Q: The target is the flagellar protein FliT from Idiomarina baltica: MKEALKQLQTLTQHFEQTVAAEDYAAAELALLQLEKHFTQLPDGWQNDDAIKTELLRVQETLTTYRQALQQAKDTAKDDISRLGKSKKGVKAYTK

The starting nanobody, numbered sequentially rather than by an antibody scheme, is: EVQLVESGGGVVQPGGSLRLSCVASRIDVSLLIMAWYRQTPGNQRDWLATILWGGATGYADSVKGRFTVSRDNAKNTVYLQMNSLRPEDTALYYCRDILGDYWGQGTLVTVSS

A model of the two together, with the target as the first chain:
């Protein structure tokens, strides 16, 4: 349990850092690493408060991550729309 | 508050199949670690299957190869596909948000001839 918690804490911190840096390719890889580590959690983790606390941190960061991705997507749509209104339509080549 | 509602339980013959549904409300189900449990009278709830945020899954040995957990984010629903059902699978089946510790009301599955 204690070794699994230490590894989970390290992976969680890394995921948080990638999201804060807005490095979404790295964030996606960090999340996959977290899920891969899940098979190393000891039996009974579902009732371990320390493990659940760390997984809650991942869940909160995931919420931030998805909000940031949606904002970036919306900003790109707004920029394309603004350019289209000030000039003839602009091809969606910024994808 | 997360609300979870199970459905799809019923009576089925041995060897049959059922698919249970767990509809979540007030939160995106893809933000939850979701699990299925079952309970027989006089016993504790037994863990069966878990599905993580990214879709990775885990199963109890008793159901591995027969049960499959899956998720449809557009419908905000988690499923439990149960195949090759046995009389021993007769139980009240629950879905659970593990981290929030929320449970559904349960759906009854009866496997009998």
């Amino acid at each position: 349990m204690k070794e699994a918690l230490k590894q989970l804490q390290t992976l969680t911190q890394h995921f948080e850092q990638t999201v804060a840096a807005e490095d979404y390719a790295a964030a996606e890889l960090a999340l996959l690493q977290l899920e891969k580590h899940f098979t190393q959690l000891p039996d009974g983790w579902q009732n371990d408060d320390a493990i659940k606390t760390e997984l809650l941190r991942v869940q909160e960061t995931l919420t931030t991550y998805r909000q940031a991705l949606q904002q970036a997507k919306d900003t790109a749509k707004d920029d394309i729309s603004r350019l289209g209104k000030s000039k003839k339509g602009v091809k969606a080549y910024t994808k | 508050e997360v609300q979870l509602v199970e459905s799809g339980g019923g009576v089925v013959q041995p060897g049959g199949s059922l698919r249970l549904s767990c509809v979540a409300s007030r939160i995106d189900v893809s933000l939850l670690i979701m699990a299925w449990y079952r309970q027989t009278p006089g016993n504790q709830r037994d863990w069966l299957a878990t599905i993580l945020w990214g879709g990775a899954t885990g199963y109890a040995d008793s159901v591995k190869g027969r049960f499959t957990v899956s998720r449809d984010n557009a419908k905000n629903t988690v499923y439990l596909q149960m195949n090759s059902l046995r009389p021993e699978d007769t139980a009240l089946y629950y879905c659970r948000d593990i981290l929030g510790d929320y449970w559904g009301q349960g759906t009854l599955v009866t496997v009998s001839s």

A: Every structure and outcome here is computed, and none comes from a measurement.

Q: What do Leu32Tyr in the binder's CDR1 and Trp53Tyr and Ala56Arg in CDR2 do together?

A: Binder Leu32 grazes target Gln59, and Ala56 rests against target Glu35. Trp53 lies across target Leu55, Val58, Gln59 and Leu62, hydrogen bonding to Gln59 and, by a backbone bond, to Glu35. The variant ranks lower than the start. Tyr32 meets target Gln59 and Arg56 meets Glu35 and Thr39, but Tyr53 keeps only Val58 and Leu62. The smaller ring may cover this patch poorly, though its effect is not isolated.

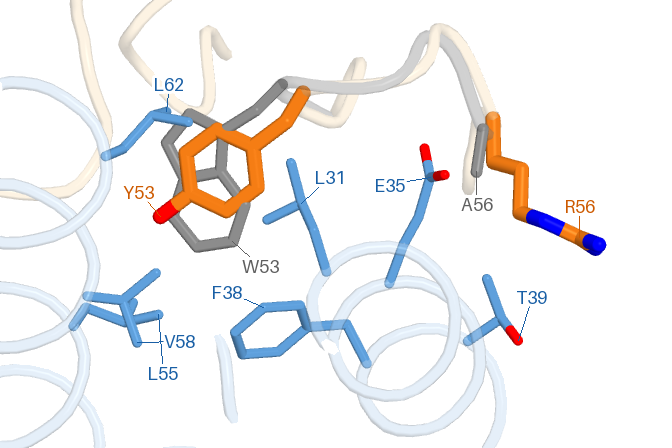
Trp53Tyr and Ala56Arg near target Glu35, Thr39, Val58 and Leu62, with old side chains gray, new ones orange and target residues blue. In every panel, a dashed line is a polar contact in that particular model; the text goes by what most predictions agree on, which may be fewer bonds.

Q: What about Ile98Ser in CDR3, where isoleucine touches target Trp45 and Gln46?

A: The ranking is essentially unchanged. Serine only brushes target Trp45 and Lys52, so the isoleucine's packing apparently contributes little.

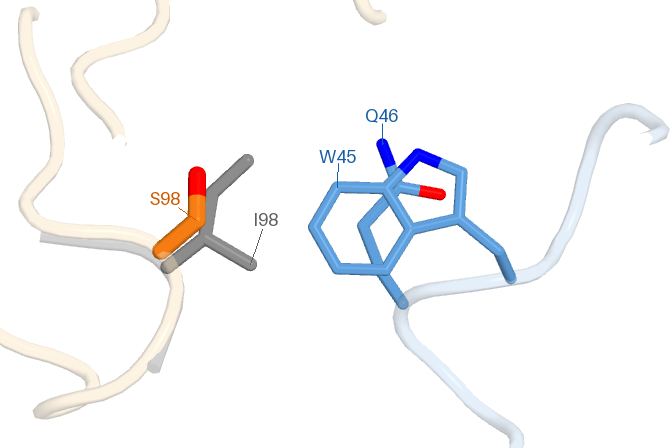
Ile98Ser beside target Trp45 and Gln46.

Q: And the binder mutations Leu52Gln, Trp53Gly and Leu99Ser?

A: Besides Trp53, these replace Leu52, which contacts target Glu35 and Phe38, and Leu99, which contacts target Lys52, Leu55, Leu56 and Gln59. The modelled interface deteriorates sharply, and no reliable pose emerges. Removing three hydrophobic side chains at once probably leaves too little nonpolar surface to bury.

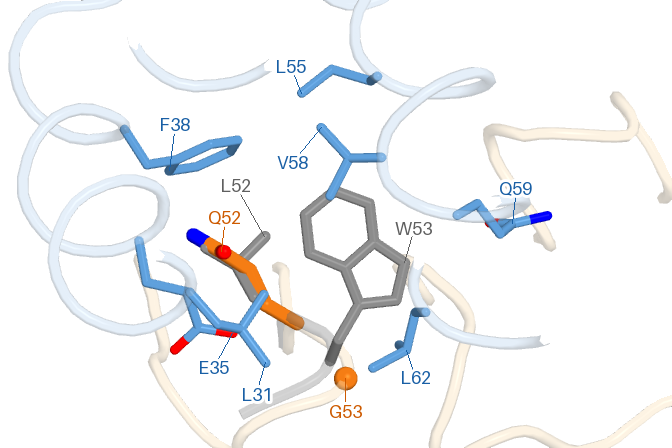
Trp53Gly and Leu52Gln laid onto the earlier pose, near target Glu35, Phe38, Val58 and Leu62.

Q: How does Thr50Ile in CDR2 fare with Leu99Val?

A: Thr50 only skims target Phe38, while Leu99 has the four contacts just described. This variant ranks about level with the start. Ile50 reaches target Trp45, Val99 retains Leu55 and Leu56, and binder Trp53 gains target Leu31 and Phe38. Gains and losses may cancel.

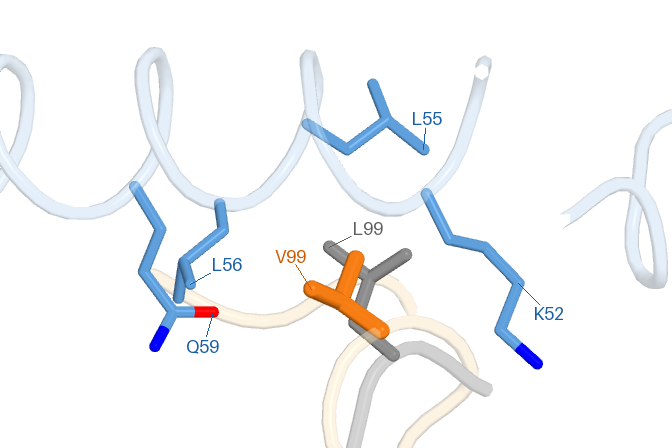
Leu99Val among target Lys52, Leu55, Leu56 and Gln59.

Q: What happens with Ser30Val in CDR1 and Ala56Gly?

A: Ser30 makes side-chain and backbone hydrogen bonds to target Arg66, and Ala56 sits against target Glu35. The modelled interface improves, making this the running best. Val30 packs against target Arg66, Gly56 hardly meets Glu35, and binder Ile98 gains a backbone hydrogen bond to target Lys52. Arginine's hydrocarbon stem may suit valine, but this pair alone cannot assign credit.

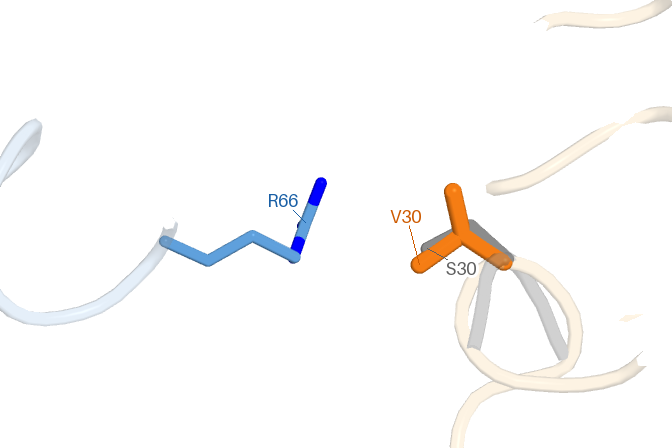
Ser30Val next to target Arg66.

Q: What if the binder takes Leu52Lys and Gly55Lys in CDR2?

A: Leu52 lies against target Glu35 and Phe38, and Gly55 is just within reach of Glu35. The pair is predicted to weaken binding. Neither lysine pairs with the glutamate: binder Lys52 touches only Phe38, and Lys55 finds no stable partner. Binder Gly54 and Ile98 also lose their backbone hydrogen bonds. A nearby opposite charge seems insufficient without the right geometry.

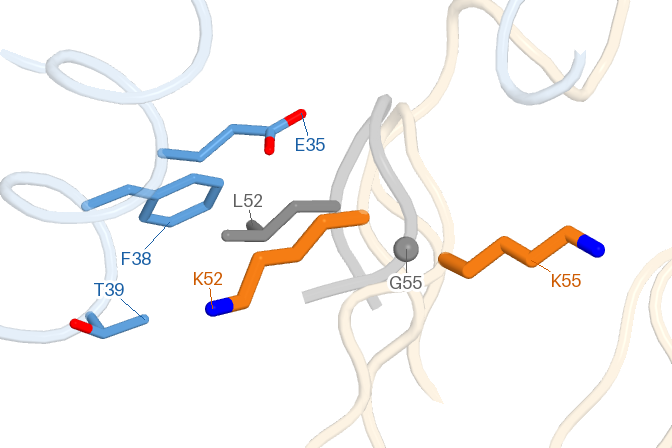
Leu52Lys and Gly55Lys near target Glu35, Phe38 and Thr39.

Q: How about Gly54Arg in CDR2 with Leu99Tyr?

A: Gly54 makes a backbone hydrogen bond to target Glu35, and Leu99 spans target Lys52, Leu55, Leu56 and Gln59. The result ranks worse than the running best. Arg54 adds a salt bridge to target Glu28, but Tyr99 keeps only Leu55 and Gln59, and binder Ile98 slips off target Trp45. The losses around CDR3 may outweigh the new charge pair.

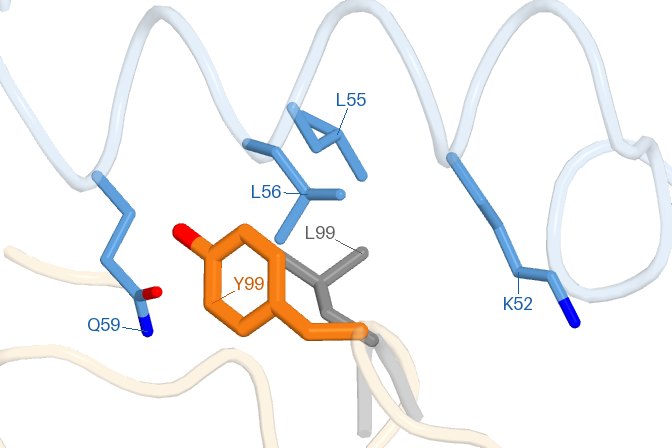
Leu99Tyr among target Lys52, Leu55, Leu56 and Gln59.

Q: What comes of Thr50Gly, Gly56Pro and, in CDR3, Arg96Ile?

A: Thr50 now grazes target Trp45 and Gln46, and Gly56 grazes Glu35. Arg96 hydrogen bonds to target Asn47 while sitting near the like-charged Lys52. The variant ranks far lower. Pro56 touches target Glu35, but Gly50 and Ile96 make no lasting contact, and binder Trp53 loses target Leu55 and Gln59. Altered loop shape could outweigh any relief of repulsion.

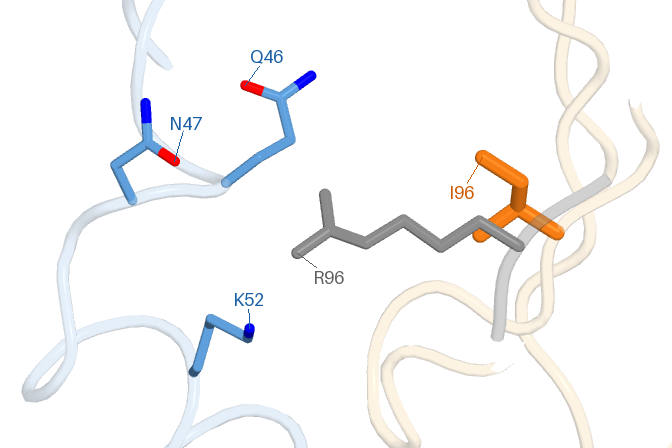
Arg96Ile near target Gln46, Asn47 and Lys52.

Q: And Leu99Phe alone, at the position facing target Lys52, Leu55, Leu56 and Gln59?

A: It is predicted to weaken binding greatly. The complex has no dependable pose, so contacts cannot explain why. The ring may fit poorly with the binder's present neighbouring residues.

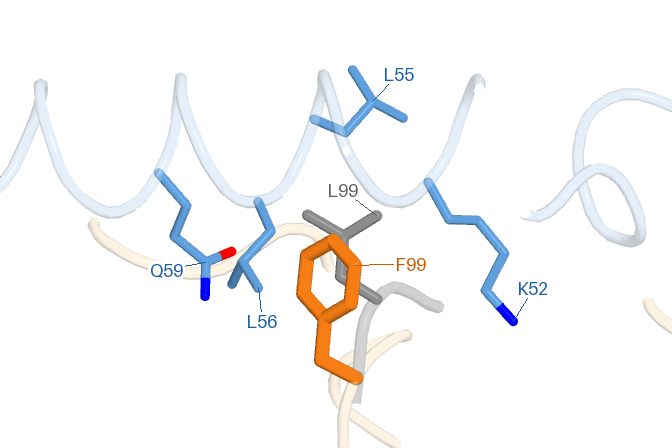
Leu99Phe with target Lys52, Leu55, Leu56 and Gln59.

Q: What does the reversion Val30Ser do, given that valine packs against target Arg66?

A: The modelled interface deteriorates, even though serine hydrogen bonds to Arg66 and binder Leu31 regains contact with it. This isolates valine as the preferred residue here, perhaps because an exposed hydrogen bond gains little over bonding to water.

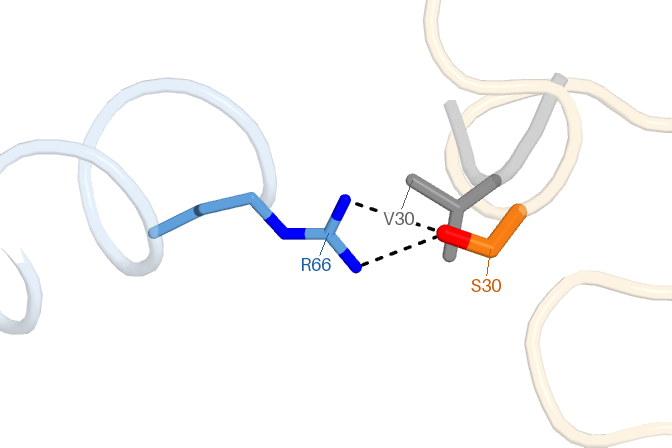
Val30Ser beside target Arg66.

Q: Suppose Val30Ser comes with binder Leu52Val?

A: Val30 rests on target Arg66, and Leu52 on target Glu35 and Phe38. This combination ranks below the running best. Ser30 bonds to Arg66 and Val52 keeps both of leucine's partners, but hydrogen bonds to target Asn47 and Lys52 disappear. Since Val30Ser is costly alone, Val52 cannot clearly be blamed.

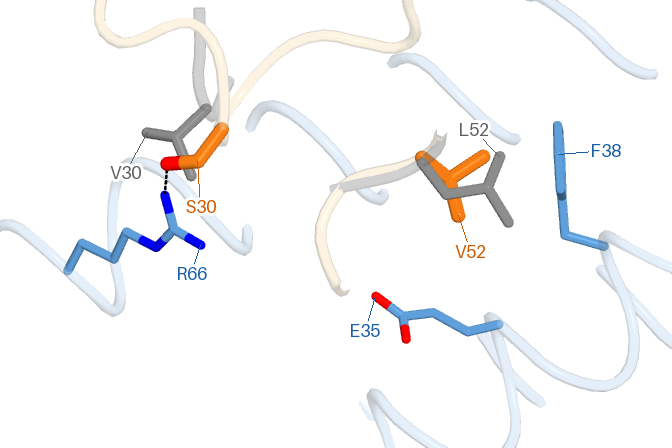
Leu52Val and Val30Ser with target Glu35, Phe38 and Arg66.

Q: What about Gly54Arg by itself, where glycine offers only its backbone bond to target Glu35?

A: This mutation is predicted to strengthen binding and joins the running best. Arginine keeps that bond, lies along target Leu31, Leu32 and Glu35, and forms a salt bridge with Glu28. Its long stem and charged tip seem well matched to a hydrophobic patch edged by acid. That also points to Tyr99 as the liability in the earlier pairing.

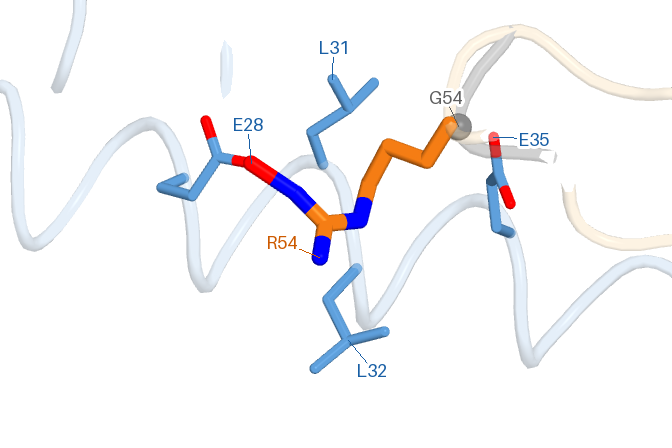
Gly54Arg with target Glu28, Leu31, Leu32 and Glu35.

Q: How do Gly58Asn in CDR2, Ile98Phe and Leu99Phe behave together?

A: Gly58 has no consistent contact. Ile98 touches target Trp45 and Gln46 and makes a backbone bond to Lys52, while Leu99 covers target Lys52, Leu55, Leu56 and Gln59. The variant ranks higher, and all three mutations carry forward.

The pose shifts. Asn58 hydrogen bonds to target Trp45 and the backbone of Phe38, Thr39 and Leu41. Phe98 packs against target Trp45, Gln46 and Lys52, and Phe99 against Lys52, Leu55 and Leu56. Binder Asp28 gains a salt bridge to target Arg66 as Val30 leaves it. Phe99 fared badly alone, so the new neighbours or pose probably accommodate it, though no single mutation can take the credit.

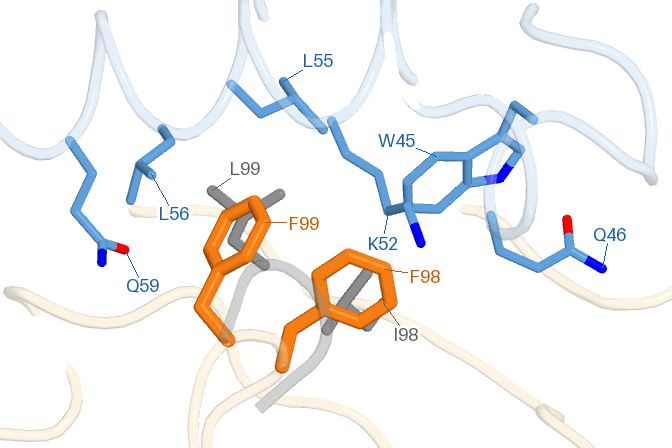
Leu99Phe and Ile98Phe with target Trp45, Gln46, Lys52, Leu55 and Leu56.

Q: What follows from Arg54His with Phe99Leu?

A: Arg54 holds the salt bridge to target Glu28, and Phe99 contacts target Lys52, Leu55 and Leu56. The pair ranks worse than the running best. Leu99 keeps those partners, while His54 hydrogen bonds to target Glu28 and Glu35 without a salt bridge. The binder's Asp28 bridge and Trp53 bond to target Gln59 also vanish. Mostly neutral histidine may be a poor substitute for arginine, though Leu99 could contribute.

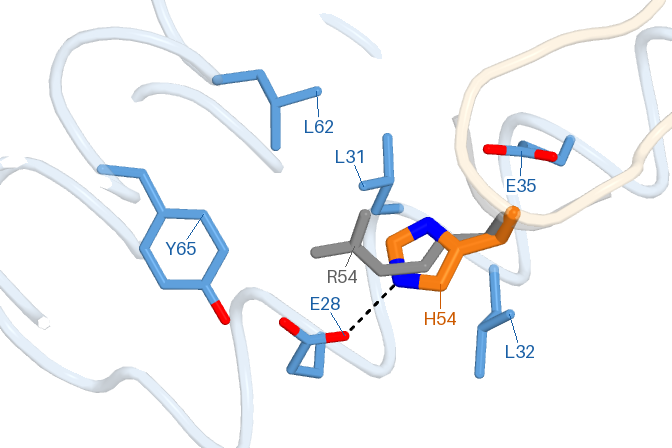
Arg54His with target Glu28, Leu31, Leu32 and Glu35.

Q: And Ile33Asp in CDR1, where isoleucine touches target Leu55 and makes a backbone bond to Gln59?

A: The ranking falls steeply, and the prediction settles on no trustworthy pose. Burying a carboxylate against leucine would strip away its water with no compensating charge, which is the likely cost.

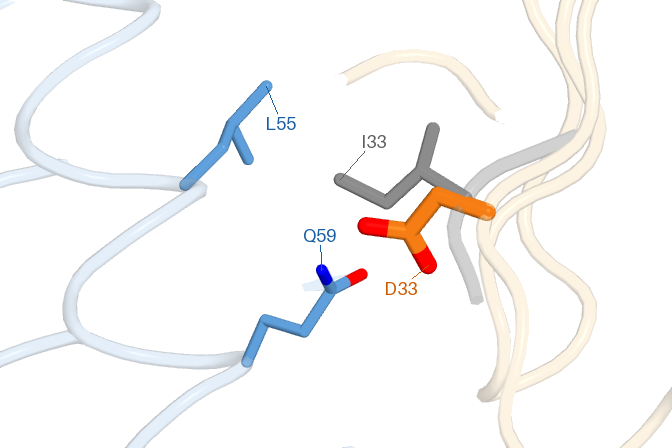
Ile33Asp laid onto the earlier pose, beside target Leu55 and Gln59.

Q: What does Asn58Trp do?

A: Asn58 packs against target Phe38 and Trp45 and bonds to Trp45 and the backbone of Phe38, Thr39 and Leu41. The modelled interface deteriorates badly. Tryptophan touches target Phe38, Trp45 and Gln46 but makes none of those bonds, and binder Trp53 loses target Gln59. This helix end seems to reward a compact polar group over aromatic bulk.

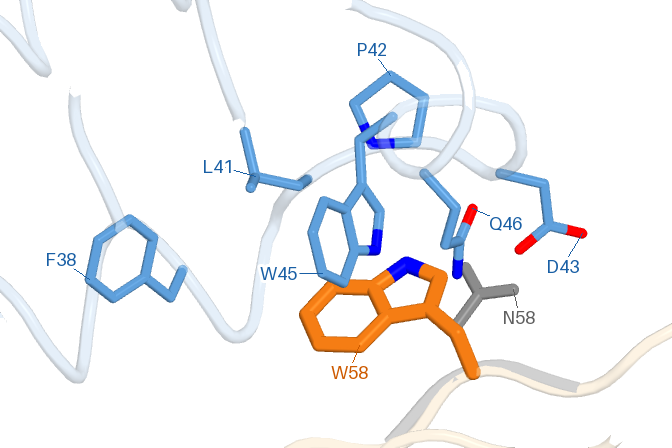
Asn58Trp, with the old binder laid onto the new pose, near target Phe38, Leu41, Trp45 and Gln46.

Q: What about binder Leu52Asn with Phe99Leu?

A: Leu52 contacts target Glu35 and Phe38, and Phe99 contacts target Lys52, Leu55 and Leu56. The variant ranks much lower. Leu99 keeps those contacts and adds Gln59, but Asn52 touches only Phe38, and binder Thr50 loses that ring. A polar residue probably shields Phe38 poorly, although no variant changes position 52 alone.

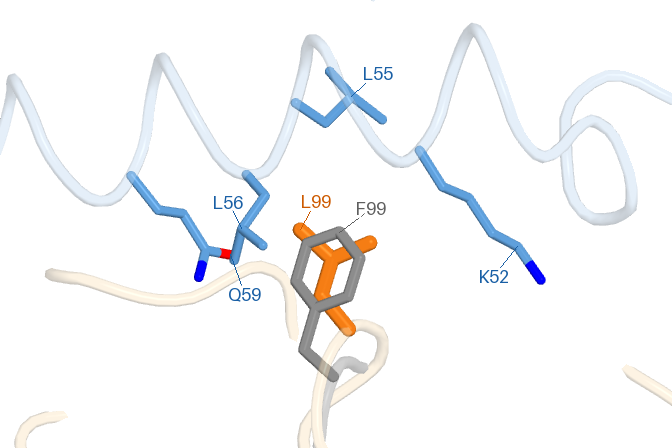
Phe99Leu among target Lys52, Leu55, Leu56 and Gln59.

Q: Which design is best overall?

A: It carries Ser30Val, Gly54Arg, Ala56Gly, Gly58Asn, Ile98Phe and Leu99Phe, ranks far above the start, and has a confidently predicted interface: EVQLVESGGGVVQPGGSLRLSCVASRIDVVLLIMAWYRQTPGNQRDWLATILWRGGTNYADSVKGRFTVSRDNAKNTVYLQMNSLRPEDTALYYCRDFFGDYWGQGTLVTVSS

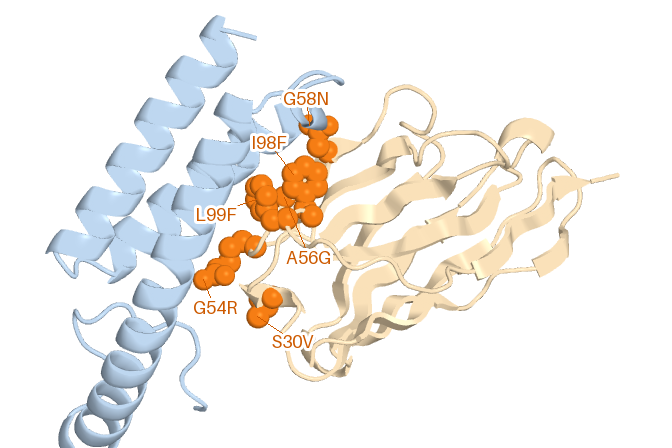
The final complex, with the target pale blue, the binder pale orange and side chains that differ from the start as orange spheres.

Q: What does this target want from a binder?

A: The predictions favor hydrophobic cover for its helices: binder Ile33 against target Leu55, Leu52 against Phe38, and Trp53 across Leu31, Val58, Gln59 and Leu62. Binder Phe98 and Phe99 cover the region from target Trp45 to Leu56, but are favored only as a set with Asn58.

Polar groups need precise partners. The predictions favor binder Arg54 reaching target Glu28, and a compact Asn58 bonding to the backbone around target Phe38 to Leu41. CDR2 backbone bonds to target Glu35 and a salt bridge from binder Asp28 to target Arg66 complete the modelled interface. Valine is preferred to serine at binder position 30, at least in the earlier pose.

The predictions argue against aspartate at binder position 33, tryptophan at 58, and an aromatic at 99 without supporting changes. Polar residues at 52 and smaller ones at 53 also look unfavorable, though they appear only alongside other mutations.